# Fitting a minibinder to a halobacterial DUF7344 protein

A methionine on one of the target's loops lies against side chains from two binder helices. The target is a DUF7344 domain-containing protein from Halobacteria, and its partner is a 94-residue minibinder.

Target sequence: MADDRFYRALASSHRRRLLYYLLDHEETTVEELASVLSGWEATTAGTMYETEDRSALRLRLLHSHLPQLAETGLITYDSNAGTVRLEPLHPRVTHVIQQSVEAERPEGLG

Starting binder: MSLKELLIKIVERIIKKIEKEAKEEKEGEIDIYYEDVDLSPEQAKKIGKSVLKALKEEDEDNLEKAIDIVFFWLGIFGLPKYAKKLKKAVKKAN

Structure prediction before any mutation:
Amino acid sequence: MADDRFYRALASSHRRRLLYYLLDHEETTVEELASVLSGWEATTAGTMYETEDRSALRLRLLHSHLPQLAETGLITYDSNAGTVRLEPLHPRVTHVIQQSVEAERPEGLG
Amino acid sequence: MSLKELLIKIVERIIKKIEKEAKEEKEGEIDIYYEDVDLSPEQAKKIGKSVLKALKEEDEDNLEKAIDIVFFWLGIFGLPKYAKKLKKAVKKAN
């Protein structure tokens, strides 16, 4: 797996959160991912308004995030079943995913 | 029970759980759920009140966003029974 592709996969908050969710939910659906990411964004923003809707997130998953993650070999996306599965990862990769989400946290003054 | 009634119950239960955990913690140490997703008790209560208000106003767009927020919260607070109930209620409402 190329280092550039792995770094690119972690450059988007949506892709980091998607991978983080899959660590505990090895297989899920595109619909569930869209819902989780929408709810995560609204919760972090502290408002249910002016954040990206589930339908918009679903389109970004289908056209951008899932293809990019599948290219890295981190996930398998079955477009017929609408399912997304996390591939087996080395523990170091799992740790990097976890740390990348924790690094999003605004520390103190943000 | 209607979808709206279920969402209200879940939000209220989670807010009570957050308040209880914050009191037991005392010293600003956040349990692993808060640290992992950067969710403070104050922020959770703020968005929760907004969700409850929106559900009472019967706005269809707010309902979809409320479902997403609640579903995410059920994941971070480890409440799979409620997650299953919510999935069922959403299917029936469609």
């Amino acid at each position: 797996m190329a280092d550039d592709r792995f770094y690119r996969a972690l450059a988007s908050s949506h892709r980091r959160r998607l991978l983080y969710y899959l660590l505990d939910h090895e297989e899920t659906t595109v619909e569930e991912l869209a819902s989780v990411l929408s709810g995560w964004e609204a919760t972090t923003a502290g408002t249910m308004y002016e954040t990206e809707d589930r339908s918009a997130l679903r389109l970004r998953l289908l056209h951008s995030h899932l293809p990019q993650l599948a290219e890295t070999g981190l996930i398998t996306y079955d477009s017929n079943a609408g399912t997304v599965r996390l591939e087996p990862l080395h523990p170091r990769v799992t740790h990097v995913i976890q740390q990348s989400v924790e690094a999003e946290r605004p520390e103190g003054l943000g | 029970m209607s979808l709206k009634e279920l969402l209200i119950k879940i939000v209220e239960r989670i807010i009570k759980k957050i308040e209880k955990e914050a009191k037991e913690e005392k010293e600003g140490e956040i349990d692993i759920y808060y640290e992992d997703v950067d969710l403070s008790p104050e922020q959770a209560k703020k968005i929760g009140k907004s969700v409850l208000k929106a559900l009472k106003e019967e706005d269809e767009d707010n309902l979809e966003k409320a479902i997403d927020i609640v579903f995410f919260w059920l994941g971070i607070f480890g409440l799979p029974k409620y997650a299953k109930k919510l999935k069922k209620a959403v299917k029936k409402a469609n």

That methionine is M48. Every structure and effect described here comes from a computed prediction of the interface, not from measurement. All swaps are in the binder.

## 1. S50→M

S50, in binder helix 2, grazes target M48 and Y49. Might S50→M be expected to bind more poorly?

Yes, far more poorly, and the binder has no reliable placement. Methionine may need more room than this spot offers.

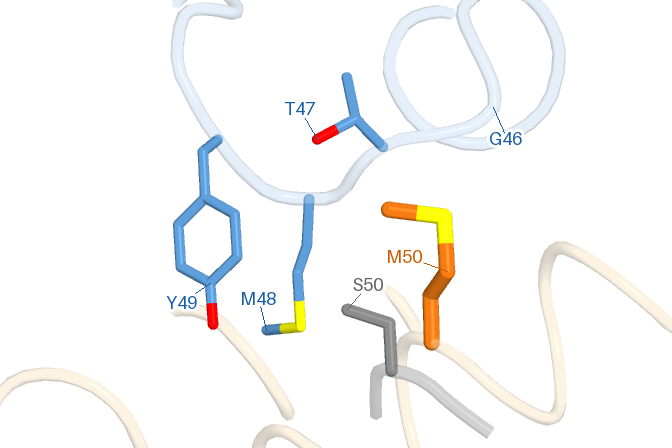
S50→M overlaid on the earlier pose, with the old side chain gray, the new one orange and target residues, including M48 and Y49, blue. These views use one predicted model apiece and draw its polar contacts as dashes; the discussion ignores those that don't recur across predictions.

## 2. I69→F

I69, in binder helix 3, rests against target A42 and M48. Does I69→F weaken or strengthen the association?

It weakens it sharply in the prediction, leaving the pose uncertain. Both residues are hydrophobic, so the ring's size or shape is the likely problem.

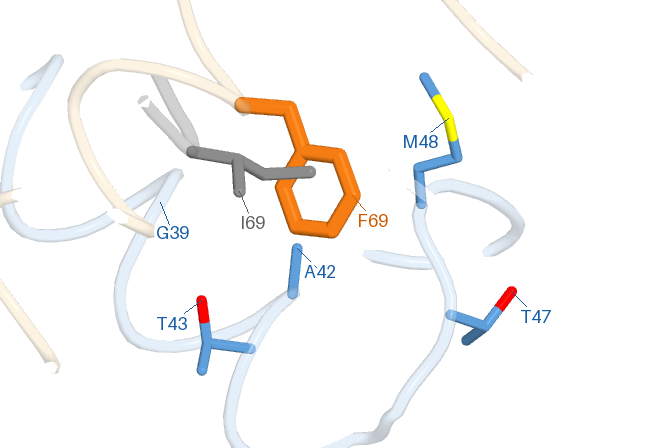
I69→F on the earlier pose, beside target A42 and M48.

## 3. F72→L

F72, also in helix 3, covers target G39, W40 and T43. Would F72→L bind more tightly or more loosely than the best design so far?

Much more loosely, by prediction, with no dependable pose. Glycine leaves a hollow on a helix, which a broad ring probably fills better than leucine.

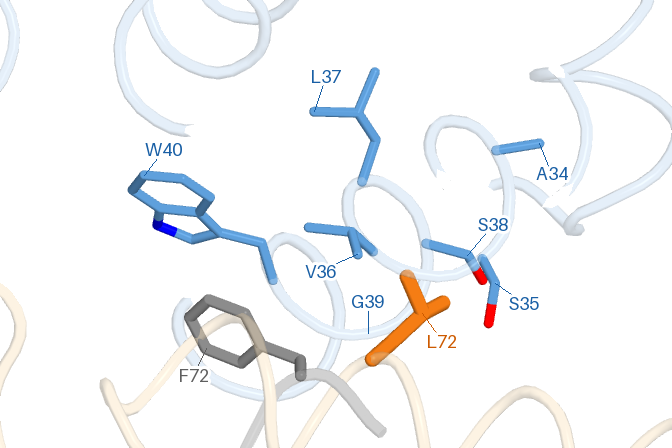
F72→L on the earlier pose, beside target G39 and W40.

## 4. W73→R

Next door, binder W73 hydrogen-bonds to target T43. Might W73→R bind more poorly?

Yes, far poorer binding is expected, and no clear arrangement emerges. Arginine can also donate hydrogen bonds, which suggests that the ring matters or that a charge is unwelcome.

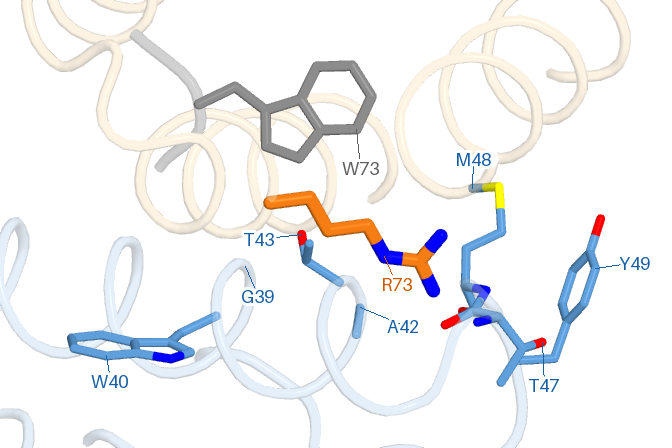
W73→R on the earlier pose, near target T43.

## 5. D38→Q

D38, in a binder loop, leans on target R105 and P106. Does D38→Q weaken or strengthen the association?

It strengthens the predicted association and is kept. Q38 only brushes target E102 and L109, and binder E35 loses its backbone hydrogen bond to target R105. Removing an acid near E102 may help, but the contacts offer no clear explanation.

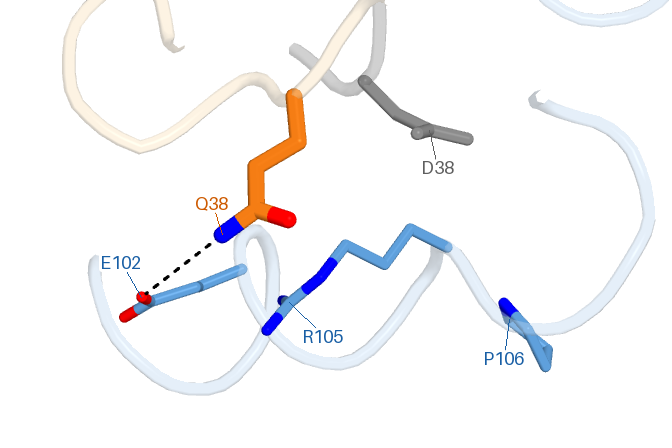
D38→Q beside target E102, R105 and P106.

## 6. F71→T

F71, in helix 3, lies against target E32 and V36. Would F71→T hold more tightly or more loosely?

Far more loosely, according to the model, which cannot settle on a pose. Small, polar threonine probably cannot cover the surface that the ring does.

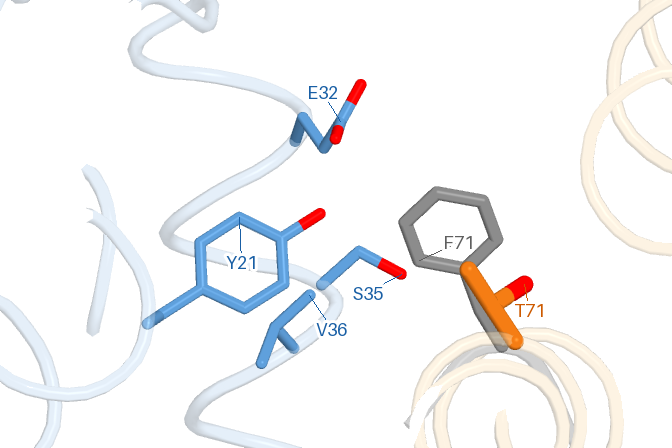
F71→T on the earlier pose, near target E32 and V36.

## 7. S50→M with Q38 present

Binder S50 now skims only target M48. Might S50→M bind more poorly in this setting?

Yes, much poorer binding is again expected, without a trustworthy pose. The loop swap apparently does nothing to ease the suspected crowding.

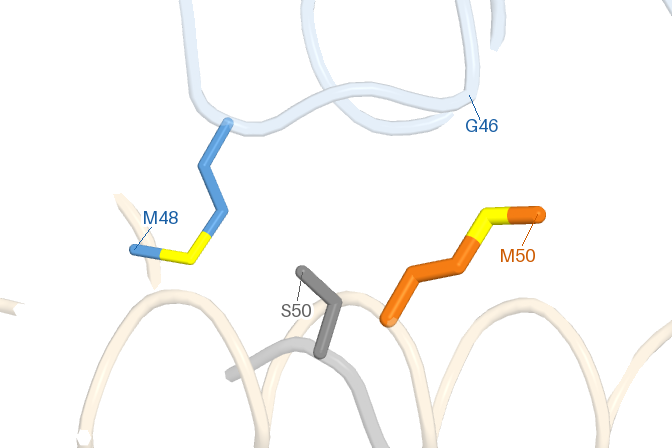
S50→M on the earlier pose, near target G46 and M48.

## 8. F71→G

F71→G removes the side chain that meets target E32 and V36. Does this weaken or strengthen the association?

It greatly weakens the modelled association, and the placement becomes doubtful. As with threonine, lost packing is a likely cause, and glycine may also loosen the helix.

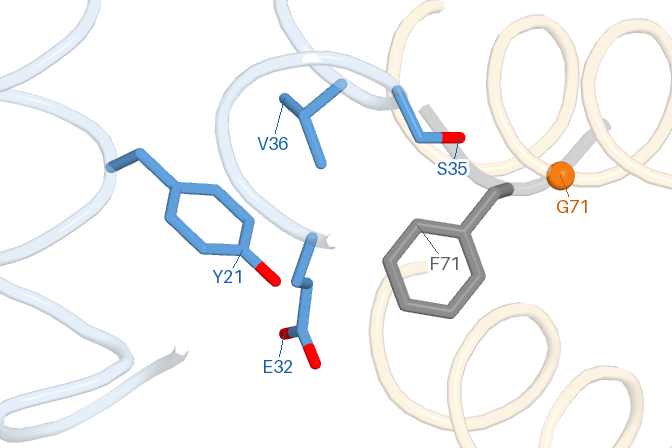
F71→G on the earlier pose, near target E32 and V36.

## 9. L39→F, A54→L and N62→E

Binder loop residue L39 touches target T43, A54 in helix 2 touches target M48, and N62 in helix 3 meets target M48 and Y49. Would L39→F, A54→L and N62→E together bind more tightly or more loosely?

Far more loosely, the prediction says, with no convincing pose. All three side chains grow, so crowding is plausible, but no single swap can be blamed.

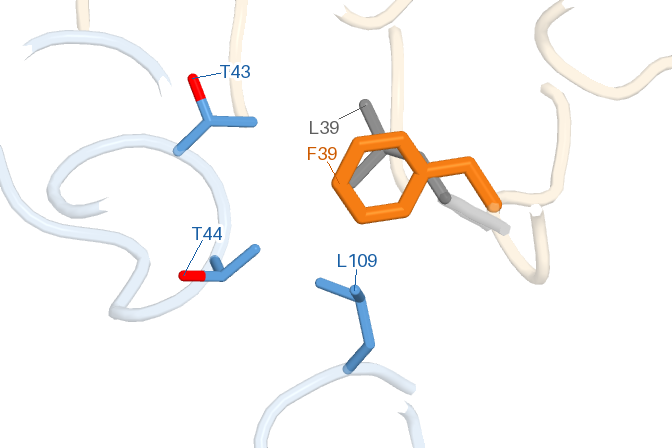
L39→F on the earlier pose, near target T43, T44 and L109.

## 10. K65→R, F71→Y and W73→K

In helix 3, K65 touches target M48 and hydrogen-bonds to target S38, T51 and the E52 backbone. Binder F71 meets target E32 and V36, while binder W73 bonds to target T43. Might K65→R, F71→Y and W73→K together impair binding?

Yes, a severe loss is expected, and the pose is unresolved. Replacing W73 with a positive residue could suffice, as in step 4, but the effects cannot be separated.

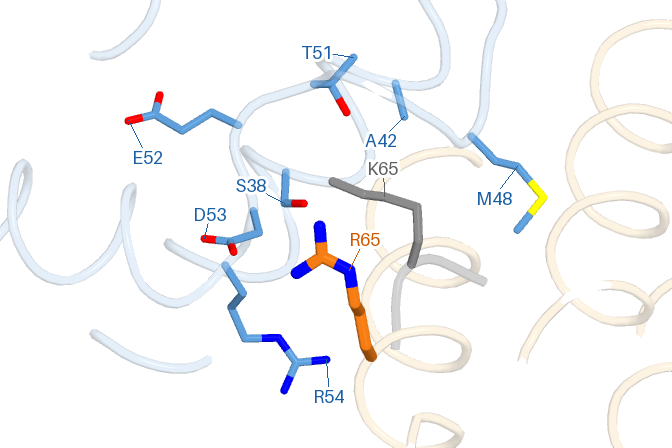
K65→R on the earlier pose, near target S38, T51 and E52.

## 11. N62→L

Binder N62 sits against target M48 and Y49. Does N62→L weaken or strengthen the association?

It strengthens the computed association and is carried forward. Leucine keeps both neighbours and probably suits their nonpolar surfaces better than an amide does. Elsewhere, binder Y34 meets target Y20 and binder Q43 bonds to the target's T44 backbone, while binder E64 loses a salt bridge to target R54.

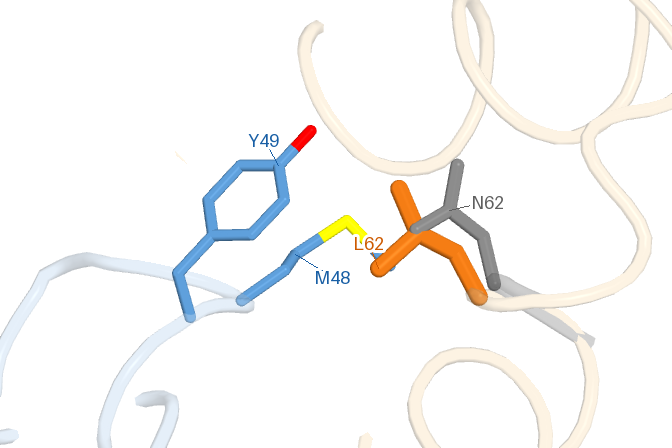
N62→L beside target M48 and Y49.

## 12. A44→M and G78→K

Neither A44 in helix 2 nor G78 in a binder loop touches the target consistently. Would A44→M with G78→K bind more tightly or more loosely?

More tightly, as modelled, so both stay. K78 forms a salt bridge with target D24, M44 just reaches target T43, and binder Y34 leaves target Y20. The charge pair is a plausible cause, though neither swap is tested alone.

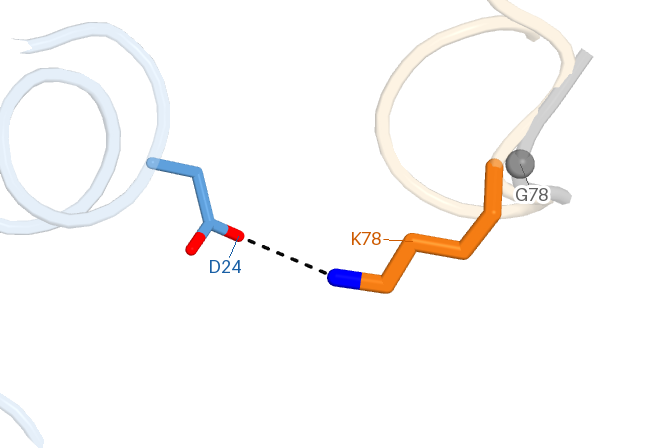
G78→K beside target D24.

## 13. D36→R

Binder loop residue D36 rests on and hydrogen-bonds to target Y20, near the like charge of target E102. Might D36→R bind more poorly?

No, predicted binding is similar, and the swap is not kept. R36 grazes target Y20, V101 and E102, while binder Q38 gains contact with target P106 and a bond to the E102 backbone. Relief of repulsion may offset the lost bond to Y20.

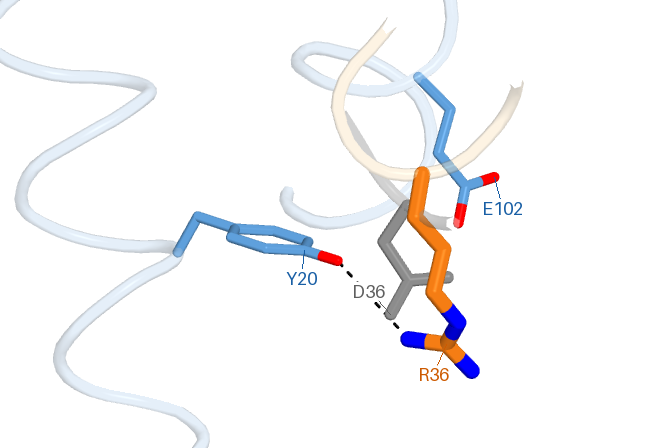
D36→R beside target Y20 and E102.

## 14. S50→G

In the best design so far, S50 presses against target M48. Does S50→G weaken or strengthen the association?

It does neither in the prediction, so serine stays. Glycine scarcely reaches M48, and binder E64 regains its bridge to target R54. Together with the methionine results, this suggests that smallness matters more here than the hydroxyl.

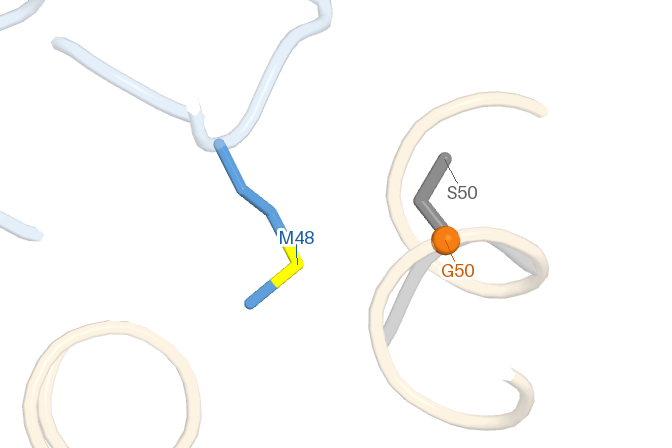
S50→G beside target M48.

## 15. E35→K, D36→R and Q38→W

In the binder loop, E35 has no lasting partner, D36 bonds to target Y20, and Q38 touches target E102. Would E35→K, D36→R and Q38→W together bind more tightly or more loosely?

More tightly, by prediction, and all three are kept. W38 lies against target R105, P106 and L109 and hydrogen-bonds to the E102 backbone. R36 meets target Y20 and W40, with a backbone hydrogen bond to the latter, while K35 finds no steady partner.

Among other shifts, binder Y33 reaches target L109, binder V37 moves from target W40 to T43, and binder E64 pairs with target R54. Since D36→R alone changes little, the broad tryptophan ring may contribute, but its share is not isolated.

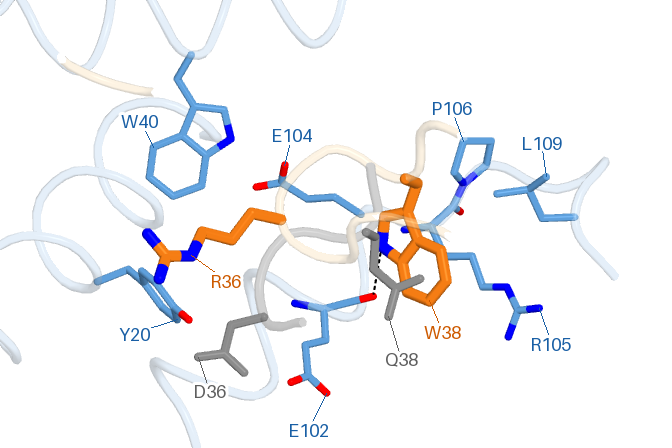
Q38→W and D36→R among target Y20, W40, E102, R105, P106 and L109.

## 16. D68→F

D68, in helix 3, hydrogen-bonds to target S35 and S38 and forms a salt bridge with target R54. Might D68→F bind more poorly?

Yes, far poorer binding is expected. The ring touches the same three residues but makes none of those bonds. Binder E64 also loses R54, and binder K65 its bond to S38. Breaking this polar network probably outweighs a new bridge from binder R36 to target D24.

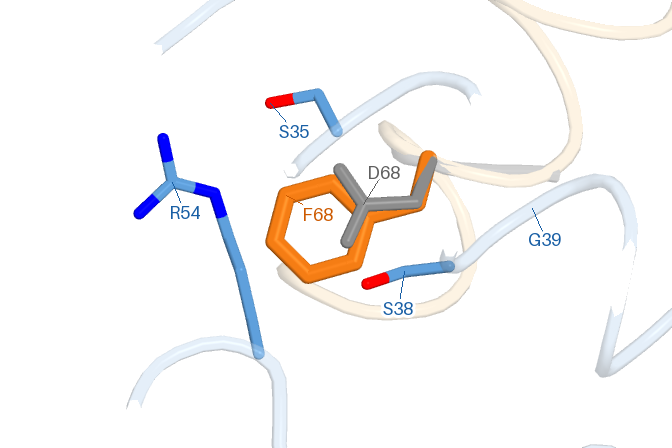
D68→F beside target S35, S38 and R54.

## 17. V37→N and E64→D

Binder loop residue V37 touches target T43, and E64 in helix 3 bridges to target R54. Do V37→N and E64→D weaken or strengthen the association?

They weaken the predicted association and are dropped. D64 still touches R54 but trades the salt bridge for a backbone hydrogen bond. N37 settles on target Y20 and W40, where binder R36 loses its packing. Either the shorter acid or the rearranged loop could be responsible.

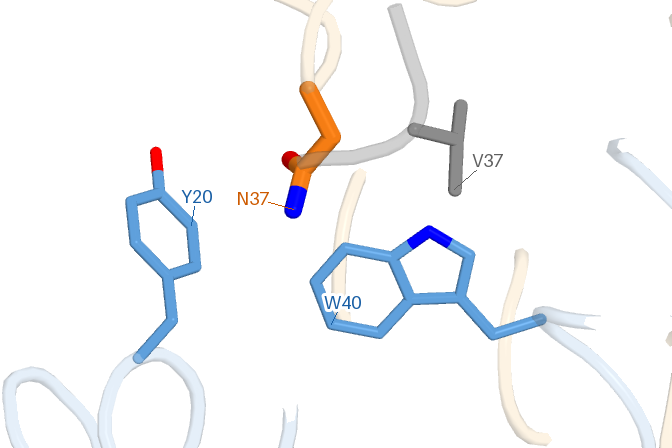
V37→N near target Y20 and W40, with the old binder laid onto the new pose.

## What this target wants

The best design comes from step 15 and is predicted to bind far better than the start. It carries E35→K, D36→R, D38→W, A44→M, N62→L and G78→K.

Final binder: MSLKELLIKIVERIIKKIEKEAKEEKEGEIDIYYKRVWLSPEQMKKIGKSVLKALKEEDEDLLEKAIDIVFFWLGIFKLPKYAKKLKKAVKKAN

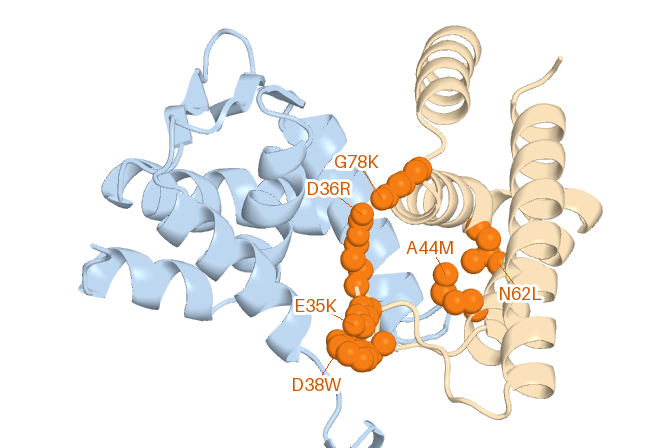
The final complex, with the target pale blue, the binder pale orange and the changed side chains as orange spheres.

The predictions favor an interface built on binder helix 3. It offers aromatic F71, F72 and W73 to the target helix spanning E32 to T43, and aliphatic L62 and I69 to target M48. Its charged E64, K65 and D68 supply a polar network with target S35, S38, T51 and R54. At the edges, the favored design sets binder R36 by target W40, W38 by target P106 and K78 by target D24, though these gains appear only in combined swaps.

The predictions argue against added bulk at binder positions 50 and 69, smaller side chains at 71 and 72, a positive charge at 73, and a nonpolar ring in place of D68.